# Side-chain choices in a minibinder against an archaeal Fido domain

A protein surface that mixes charged groups, nonpolar side chains and exposed backbone poses a chemical problem: a binder must cover it closely while compensating for the water it strips from polar atoms. The target here, a Fido domain-containing protein from Archaea, presents such a surface to a 71-residue minibinder.

Target sequence: MVWIPSVEYIEVLFEDQIKIGHLMNRQGVISTLDKVKWGIPFQNAPTIWDQVATLYKEIVENHNFSEGNKKIGSLLAYIFLDKKGYEFFPPEGEIYRMTMNVAQGLRKFDELKEWFQKNSKKIQ

Starting binder sequence: MDDFDDYEENFTDENEERAERYAREAFSKLRGEELERPVRFVVNFVRQGFGKRVTDERIERTARFVRLAYE

Predicted complex (target, then binder):
Amino acid sequence: MVWIPSVEYIEVLFEDQIKIGHLMNRQGVISTLDKVKWGIPFQNAPTIWDQVATLYKEIVENHNFSEGNKKIGSLLAYIFLDKKGYEFFPPEGEIYRMTMNVAQGLRKFDELKEWFQKNSKKIQ
Amino acid sequence: MDDFDDYEENFTDENEERAERYAREAFSKLRGEELERPVRFVVNFVRQGFGKRVTDERIERTARFVRLAYE
């Protein structure tokens, strides 16, 4: 079974990590998770790289939380790949820069897929 | 506050040893690869997310996040 985070999972992690802030748009998170799980309607099932890129991009960009979207989106990407058996290890500073660019709407989906895939190694 | 905006490059060996020690203590009930993976996760994340600005608090909060995420 392919693990996908639940809304409740994300809420618990958010409350633990973000001291000031709250979930503003729960349906937005649900919508993101549905896209992660099923992909785009009438298309092939998503790859792991489709899934992590969707999760990361939408959580960072969509402001479903009043604060902490960048941190939560980044942490979720790491744990998602770890649960899939991959260690995500980009060069130092790239997480910070990519996350800032994504939050500003400056990165395309395919760029994120390539970045995650390029910087991930199978754990064995 | 979103701590992710507080980054400074050049994570030191001292920063790494501190993060590793803290993470190993946070996961002290685990053994083998079940211990090593979350420890690497914590060290990797604080290095890339905070760089030289890593603190005991940031290591601890990251370790708690990872622990909750594995439950």
């Amino acid at each position: 079974m392919v693990w996908i985070p639940s809304v409740e999972y994300i809420e618990v992690l958010f409350e633990d990590q973000i001291k000031i802030g709250h979930l503003m748009n729960r349906q937005g998170v649900i919508s993101t998770l549905d896209k992660v799980k099923w992909g785009i309607p009438f298309q092939n099932a998503p790859t792991i790289w489709d899934q992590v890129a969707t999760l990361y991009k939408e959580i960072v960009e969509n402001h479903n939380f009043s604060e902490g979207n960048k941190k939560i989106g980044s942490l979720l990407a790491y744990i998602f790949l770890d649960k899939k058996g991959y260690e995500f290890f980009p060069p130092e500073g790239e997480i910070y820069r990519m996350t800032m660019n994504v939050a500003q709407g400056l990165r395309k989906f395919d760029e994120l897929k390539e970045w995650f895939q390029k910087n991930s190694k199978k754990i064995q | 506050m979103d701590d992710f905006d507080d980054y400074e490059e050049n994570f030191t060996d001292e920063n790494e040893e501190r993060a590793e020690r803290y993470a190993r203590e946070a996961f002290s009930k685990l053994r083998g690869e079940e211990l090593e993976r979350p420890v690497r996760f914590v060290v990797n994340f604080v290095r890339q997310g905070f760089g030289k600005r890593v603190t005991d608090e940031r290591i601890e909060r990251t370790a708690r996040f990872v622990r909750l995420a594995y439950e």

All structures and outcomes are computed rather than measured, so every effect on binding is a prediction. Each trial makes substitutions in the reference, the best design so far, and is compared with it. The first reference is the starting binder, which has no reliable modeled position on the target.

## 1. Positions 45 and 48

Changing phenylalanine 45 to isoleucine and glutamine 48 to tryptophan, both in binder helix 2, is predicted to weaken binding. One site loses an aromatic ring and the other gains a bulky one. Neither design docks convincingly, so contacts cannot explain the difference. The starting binder remains the reference.

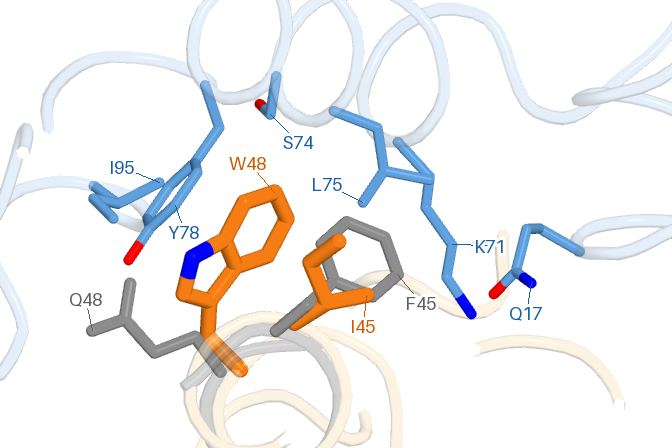
Glutamine 48 to tryptophan and phenylalanine 45 to isoleucine, with the old binder overlaid on the new pose, old side chains in gray, new ones in orange, and target residues including Leu75, Tyr78 and Ile95 in blue. In every panel, a dashed line is a polar contact in that particular model; some don't hold up in repeat predictions, and the text doesn't count them.

## 2. Positions 7 and 61

Predicted binding is reduced by tyrosine 7 to tryptophan, in the binder's N-terminal loop, with arginine 61 to lysine in helix 3. Both substitutions preserve chemical class, aromatic at 7 and positive at 61. The placement stays uncertain, leaving no contacts to interpret, and neither is kept.

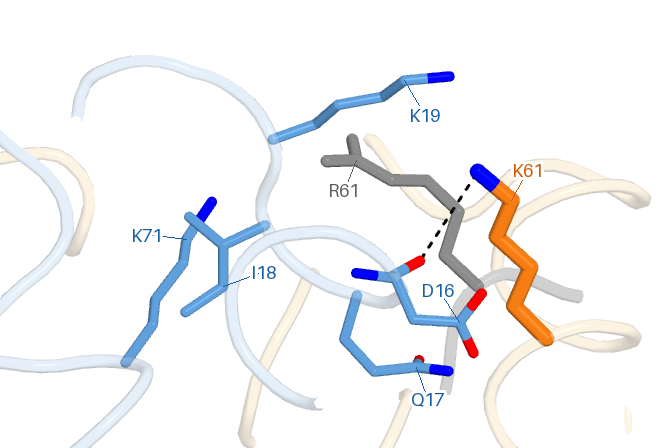
Arginine 61 to lysine, near target Asp16, Gln17, Lys19 and Lys71.

## 3. Positions 48 and 61

Glutamine 48 to asparagine with arginine 61 to glutamate is predicted to strengthen binding greatly. The binder now takes a well-defined pose. Its Asn48 hydrogen-bonds to the target loop backbone at Pro90, Glu92 and Gly93 and rests against Ile95. Binder Glu61 forms a salt bridge with target Lys71 and a backbone hydrogen bond to target Gln17.

The shorter amide plausibly fits the loop better, while the charge reversal suits the nearby lysine, though their contributions cannot be separated. Both pass into the new reference.

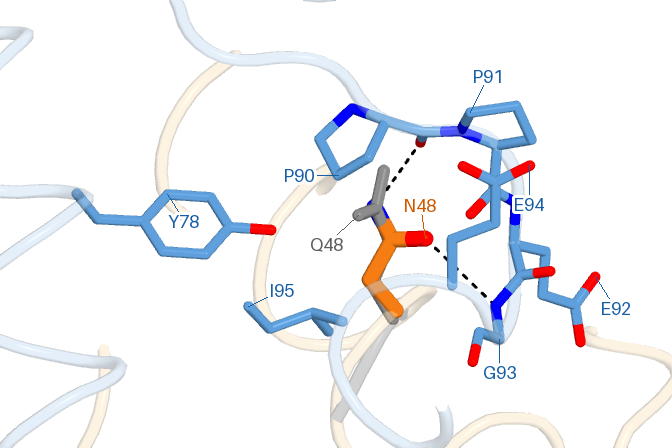
Glutamine 48 to asparagine, beside target Tyr78 and the stretch from Pro90 to Ile95.

## 4. Positions 45 and 57

Phenylalanine 45 to methionine, paired with glutamate 57 to aspartate in helix 3, reduces predicted binding. Binder Phe45 lies against target Leu75 and Tyr78, whereas methionine retains only Tyr78. The shorter Asp57 loses the salt bridge that glutamate makes with target Lys19. Less nonpolar coverage, shorter reach or both could be responsible, and the reference stands.

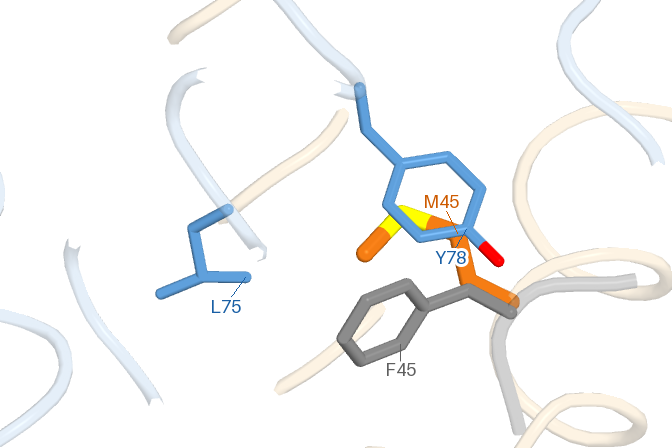
Phenylalanine 45 to methionine, with target Leu75 and Tyr78.

## 5. Positions 4 and 45

With phenylalanine 4 to serine and phenylalanine 45 to tyrosine, predicted binding is sharply reduced. Phe4, in the binder's loop, nestles among target Ser74, Ile95, Tyr96 and Thr99; serine makes no lasting contact. Binder Tyr45 keeps the ring's packing and adds a hydrogen bond to target Ser74. The missing ring at 4 seems the likelier cause, although burying a hydroxyl at 45 may also cost something. Both are discarded.

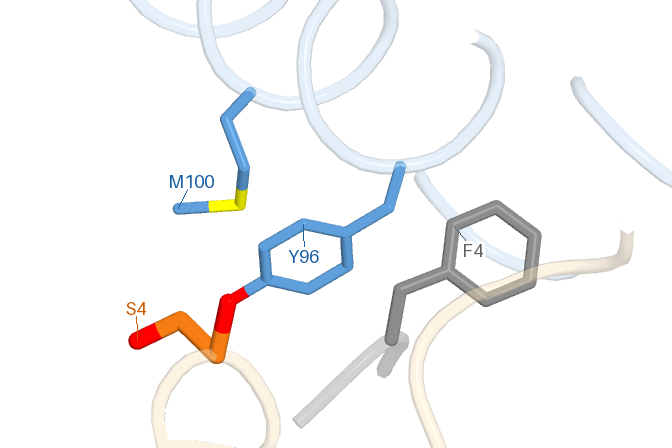
Phenylalanine 4 to serine, with the old binder overlaid on the new pose near target Tyr96 and Met100.

## 6. Positions 11, 44 and 65

This trial combines phenylalanine 11 to lysine, asparagine 44 to isoleucine and phenylalanine 65 to valine, and is predicted to weaken binding greatly. In the reference, loop residue Phe11 bonds through its backbone to target Glu92. Asn44 in binder helix 2 hydrogen-bonds to the target's Phe88 backbone and touches Phe89, while Phe65 in helix 3 covers target Gln17, Leu75 and Ile79. The variant cannot be placed reliably, which leaves the cause unresolved, and it is dropped.

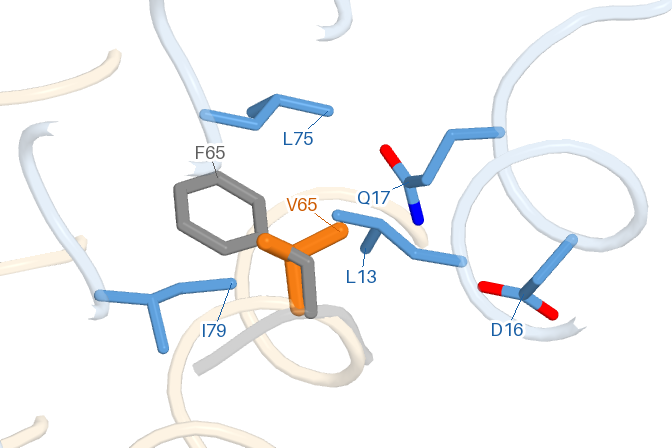
Phenylalanine 65 to valine, with the variant overlaid on the earlier pose near target Leu13, Gln17, Leu75 and Ile79.

## 7. Positions 9 and 41

A large reduction in predicted binding follows glutamate 9 to tryptophan with phenylalanine 41 to glutamine. The binder's loop residue Glu9 only grazes target Glu92, but Phe41 in helix 2 sits against target Tyr78 and Asp82. The variant has no dependable pose. A polar amide may be a poor partner for the target's tyrosine ring, or tryptophan may disturb the binder's loop. Neither is retained.

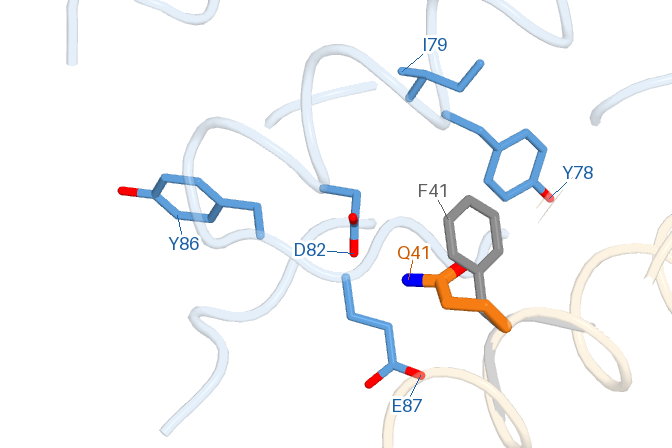
Phenylalanine 41 to glutamine, near target Tyr78, Ile79 and Asp82.

## 8. Positions 9 and 65

Predicted binding is improved by glutamate 9 to proline with phenylalanine 65 to alanine. Proline, like glutamate, only brushes target Glu92. Alanine keeps contact with target Leu75 but gives up Gln17 and Ile79. Elsewhere, binder Asp3 gains hydrogen bonds to the target backbone at Gly68 and Lys70, and binder Phe4 reaches target Lys71.

The substituted residues' own contacts do not explain the gain. Proline may restrain the loop, or alanine may let helix 3 settle differently. Both join the reference.

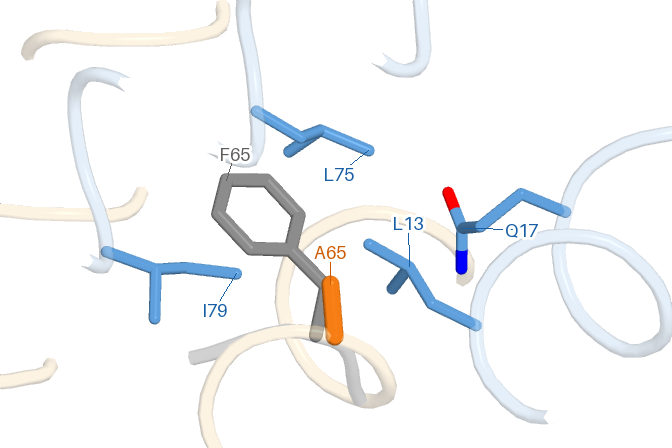
Phenylalanine 65 to alanine, with target Leu13, Gln17, Leu75 and Ile79.

## 9. Positions 4, 11 and 61

Together, phenylalanine 4 to tryptophan, phenylalanine 11 to lysine and glutamate 61 to serine are predicted to weaken binding severely. Tryptophan extends the ring's contacts to target Lys70, Ile95 and Met100. However, binder Lys11 loses the backbone bond to target Glu92, and Ser61, though hydrogen-bonded to target Gln17, cannot replace the salt bridge to Lys71. The wider packing may fail to offset these losses, or may itself displace the loop. The reference is unchanged.

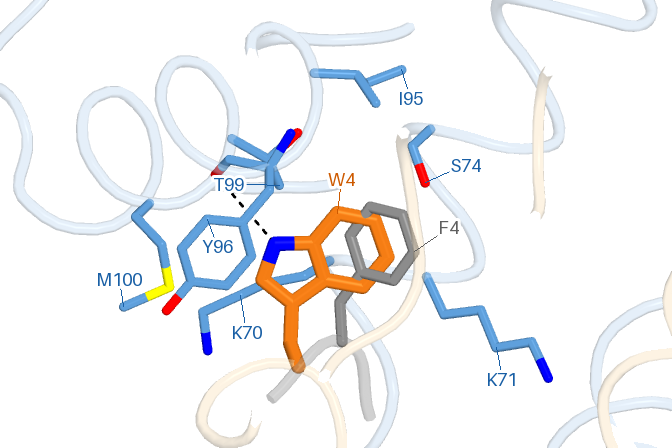
Phenylalanine 4 to tryptophan, among target Lys70, Lys71, Ile95, Tyr96 and Met100.

## 10. Positions 4 and 9

Changing phenylalanine 4 to serine and proline 9 to arginine greatly reduces predicted binding. Neither new residue holds a contact, so the ring's packing against target Lys71, Ser74, Tyr96 and Thr99 disappears. Binder Phe50 now meets target Tyr96 and Thr99, apparently without compensating. This echoes trial 5, though losing proline may also loosen the loop. The variant is set aside.

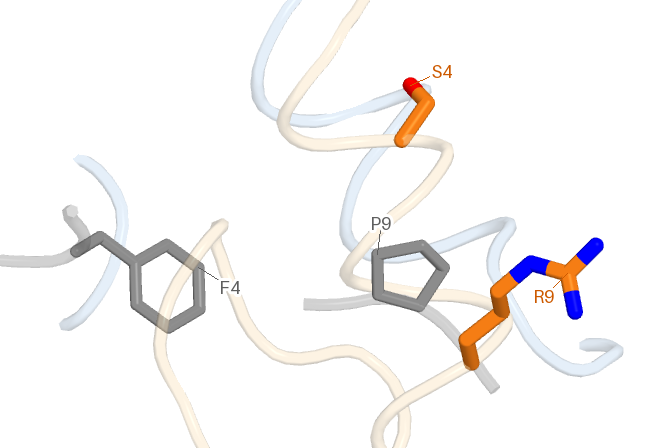
Phenylalanine 4 to serine and proline 9 to arginine, with the old binder overlaid on the new pose and no target residue near enough to show.

## 11. Positions 7 and 10

The loop substitutions tyrosine 7 to tryptophan and asparagine 10 to histidine are predicted to weaken binding markedly. Binder Tyr7 hydrogen-bonds to target Glu92 and lies over Gly93 and Tyr96; tryptophan keeps only Tyr96. Histidine loses the backbone bond from binder Asn10 to the same glutamate. The pair probably loosens the attachment between the binder's loop and the target's, and is not kept.

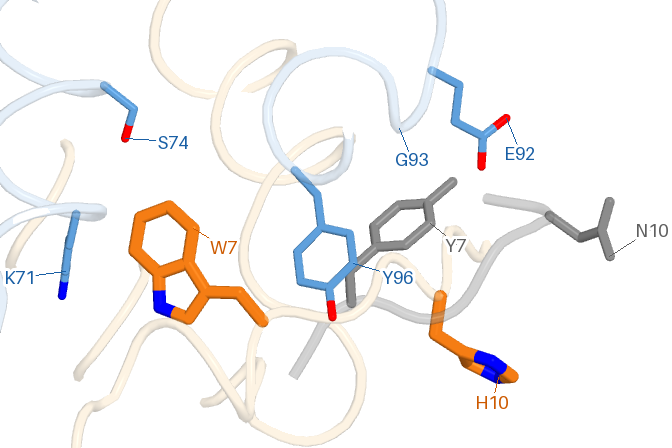
Tyrosine 7 to tryptophan and asparagine 10 to histidine, near target Glu92, Gly93 and Tyr96.

## 12. Positions 4 and 47

Predicted binding is much reduced by phenylalanine 4 to tyrosine with arginine 47 to isoleucine. The pose shifts, and binder Tyr4 leaves the phenylalanine's site to contact target Gln17, Ile18 and Glu67. In helix 2, isoleucine loses the arginine's contact with target Glu92. The added hydroxyl may be hard to accommodate at the original site, but its effect is not isolated. The reference stays.

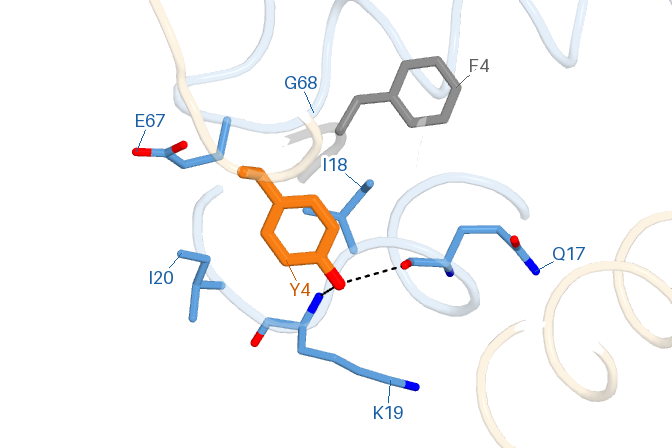
Phenylalanine 4 to tyrosine, with the old binder overlaid on the new pose near target Gln17, Ile18 and Glu67.

## 13. Positions 48 and 61

Asparagine 48 to glutamine and glutamate 61 to arginine, which restore the starting residues, are predicted to weaken binding greatly. Glutamine still touches target Ile95 but loses the hydrogen bonds to the Pro90 and Gly93 backbone. Arginine bonds to the target backbone at Asp16 and Gln17, yet brings positive charge close to target Lys19 and Lys71. This supports the reading of trial 3, that amide reach and complementary charge matter, again without separating them. The reference keeps Asn48 and Glu61.

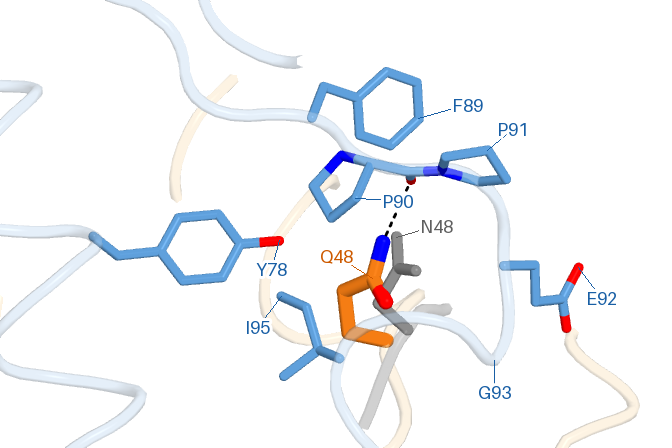
Asparagine 48 to glutamine, beside target Pro90, Glu92, Gly93 and Ile95.

## 14. Positions 2 and 44

Aspartate 2 to isoleucine with asparagine 44 to tyrosine reduces predicted binding. Near the binder's N-terminus, Asp2 touches target Ile18 and bonds to the Lys19 backbone, whereas isoleucine merely skims target Lys70. Tyrosine trades the asparagine's hydrogen bond to target Glu87 for packing and backbone bonds around Pro90, Pro91 and Ile95. The pose shifts and binder Phe4 loses target Lys71 and Ser74, suggesting that local gains come at a cost elsewhere. Neither substitution is adopted.

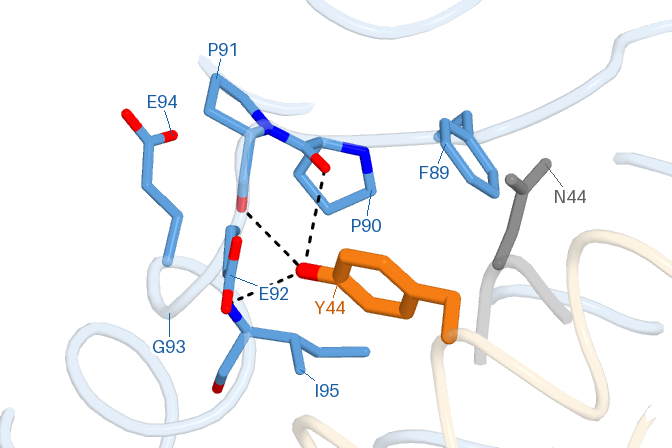
Asparagine 44 to tyrosine, along target Phe89 to Ile95.

## 15. Positions 37 and 64

With arginine 37 to lysine in helix 2 and arginine 64 to glutamate in helix 3, predicted binding is sharply reduced. In the reference, Arg37 forms a salt bridge with target Asp82 and Arg64 with target Asp16, each also bonding to its partner's backbone. The variant has no trustworthy pose and is dropped. Glutamate would be expected to repel Asp16, and lysine may not reproduce arginine's hydrogen-bond geometry.

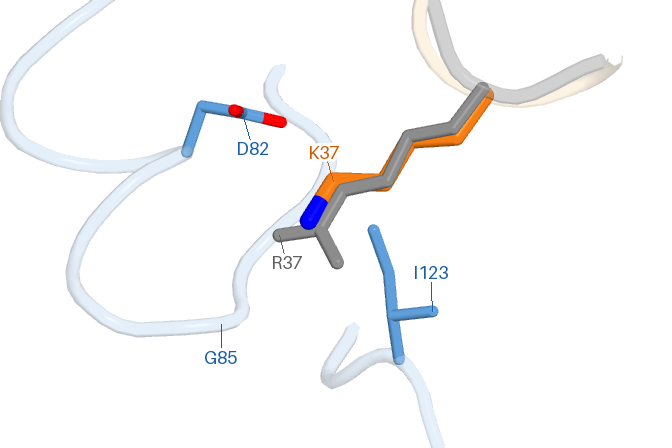
Arginine 37 to lysine, near target Asp82, Gly85 and Ile123.

## 16. Positions 38, 41 and 44

Proline 38 to leucine, phenylalanine 41 to leucine and asparagine 44 to arginine, all in helix 2, are together predicted to strengthen binding. Binder Leu38 goes from no stable contact to a light touch on target Asp82. Binder Leu41 keeps target Tyr78 and Asp82 while releasing Ile79. Arginine turns the hydrogen bond with target Glu87 into a salt bridge, bonds to the Phe88 backbone and stays against Phe89, although binder Arg40 loses its own bridge to that glutamate.

Arginine's length and charge seem suited to this acidic strand, and replacing proline may steady the helix. No substitution can be credited alone, and all three enter the reference.

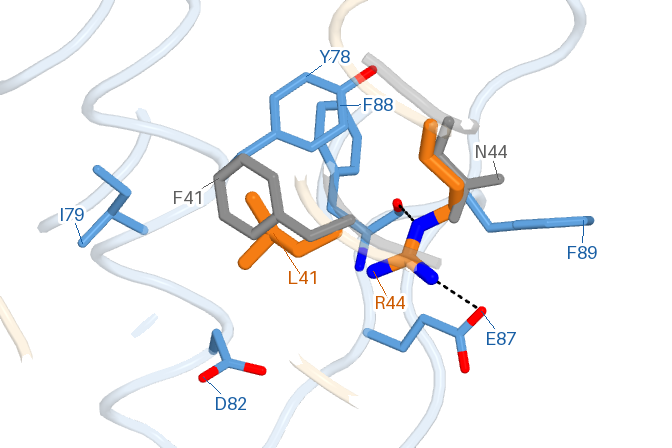
Asparagine 44 to arginine and phenylalanine 41 to leucine, with target Tyr78, Asp82, Glu87, Phe88 and Phe89.

## 17. Positions 37 and 44

Changing arginine 37 to tyrosine and arginine 44 to phenylalanine is predicted to weaken binding severely. The arginines pair with target Asp82 and Glu87 and lean against target Ile123 and Phe89, respectively. Neutral rings cannot supply those salt bridges, which may be why the variant no longer docks reliably. Both arginines stay.

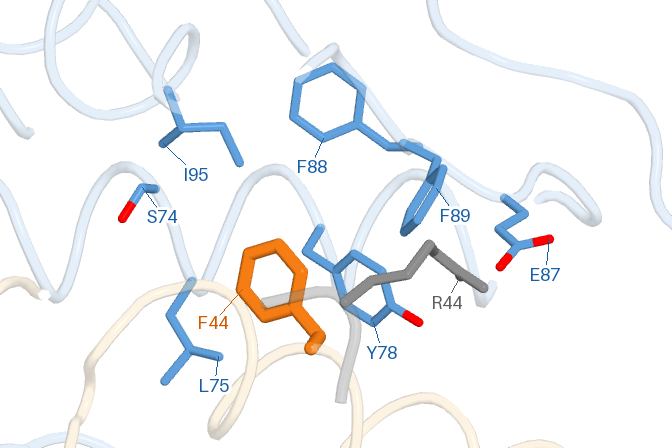
Arginine 44 to phenylalanine, near target Tyr78, Glu87, Phe88 and Phe89.

## 18. Positions 45 and 61

Predicted binding is greatly reduced by phenylalanine 45 to tryptophan with glutamate 61 to methionine. Tryptophan keeps target Leu75 and Tyr78 but loses Ser74. Methionine preserves the contacts with target Gln17 but has no charge to pair with Lys71. Binder Asn48 also loses its bond to the target's Pro90 backbone, perhaps because the larger ring nudges helix 2. The variant is not carried forward.

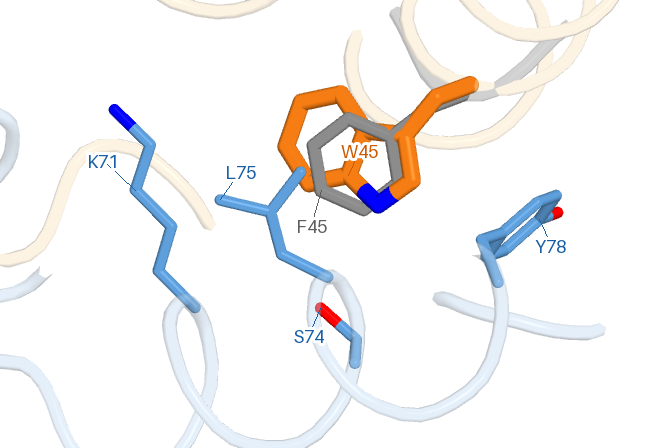
Phenylalanine 45 to tryptophan, with target Lys71, Ser74, Leu75 and Tyr78.

## 19. Positions 7 and 70

Tyrosine 7 to lysine with tyrosine 70 to arginine is predicted to weaken binding. Where binder Tyr7 covers target Gly93 and Tyr96, lysine scarcely reaches Tyr96. At the end of helix 3, arginine forms a salt bridge with target Asp82 in place of tyrosine's hydrogen bond, but loses the packing and backbone bond with target Lys83. The new charge pair apparently does not repay the lost aromatic contacts, and the reference holds.

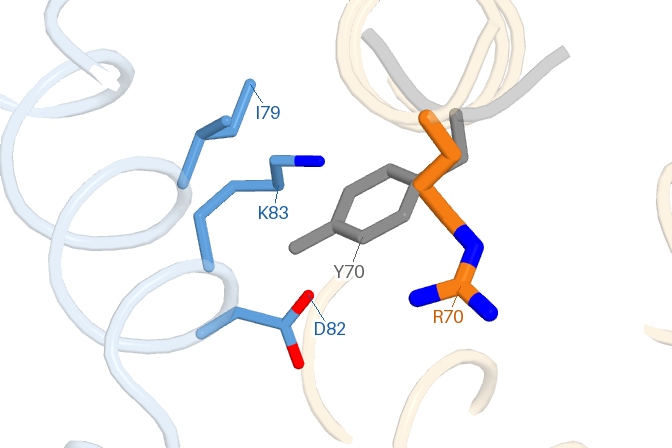
Tyrosine 70 to arginine, near target Ile79, Asp82 and Lys83.

## The resulting design

The best design overall comes from trial 16. It has a confidently modeled interface, and its predicted binding is greatly improved over the start. It carries Asn48 and Glu61 from trial 3, Pro9 and Ala65 from trial 8, and Leu38, Leu41 and Arg44 from trial 16.

Final binder sequence: MDDFDDYEPNFTDENEERAERYAREAFSKLRGEELERLVRLVVRFVRNGFGKRVTDERIEETARAVRLAYE

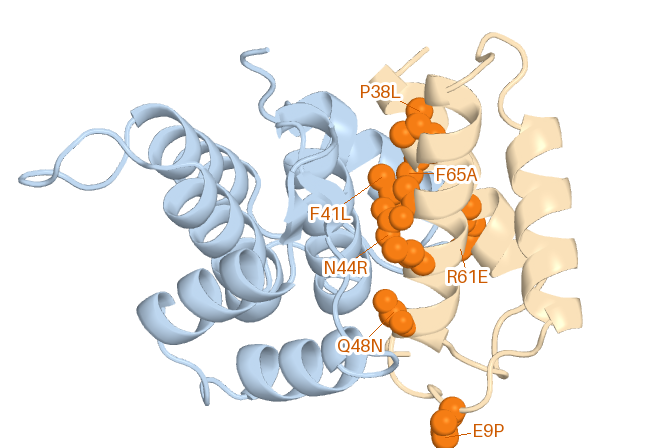
The whole final complex, with the target in pale blue, the binder in pale orange and side chains that differ from the start as orange spheres.

## What this target wants from a binder

Every trial changes several residues, so preferences at single positions are inferences. The predictions favor charges matched to their local partners: glutamate at binder position 61 for target Lys71, and arginines at 37, 44 and 64 for target Asp82, Glu87 and Asp16. At 48 they favor asparagine, a short amide that bonds to target Tyr78 and the Pro90 backbone.

For packing, they favor phenylalanine at 4 against target Lys71, Ser74, Tyr96 and Thr99, and at 45 against target Leu75 and Tyr78. Tyrosines at 7 and 70 cover target Tyr96 and Lys83. Leucine suffices at 41 and alanine at 65, while binder Pro9 and Leu38 make little contact and may act through backbone shape.

The predictions argue against a positive or neutral residue at 61, a longer side chain at 48, and replacing the arginines at 37, 44 and 64. They also disfavor shrinking, enlarging or hydroxylating the rings at 4 and 45, even when the replacement makes new contacts of its own.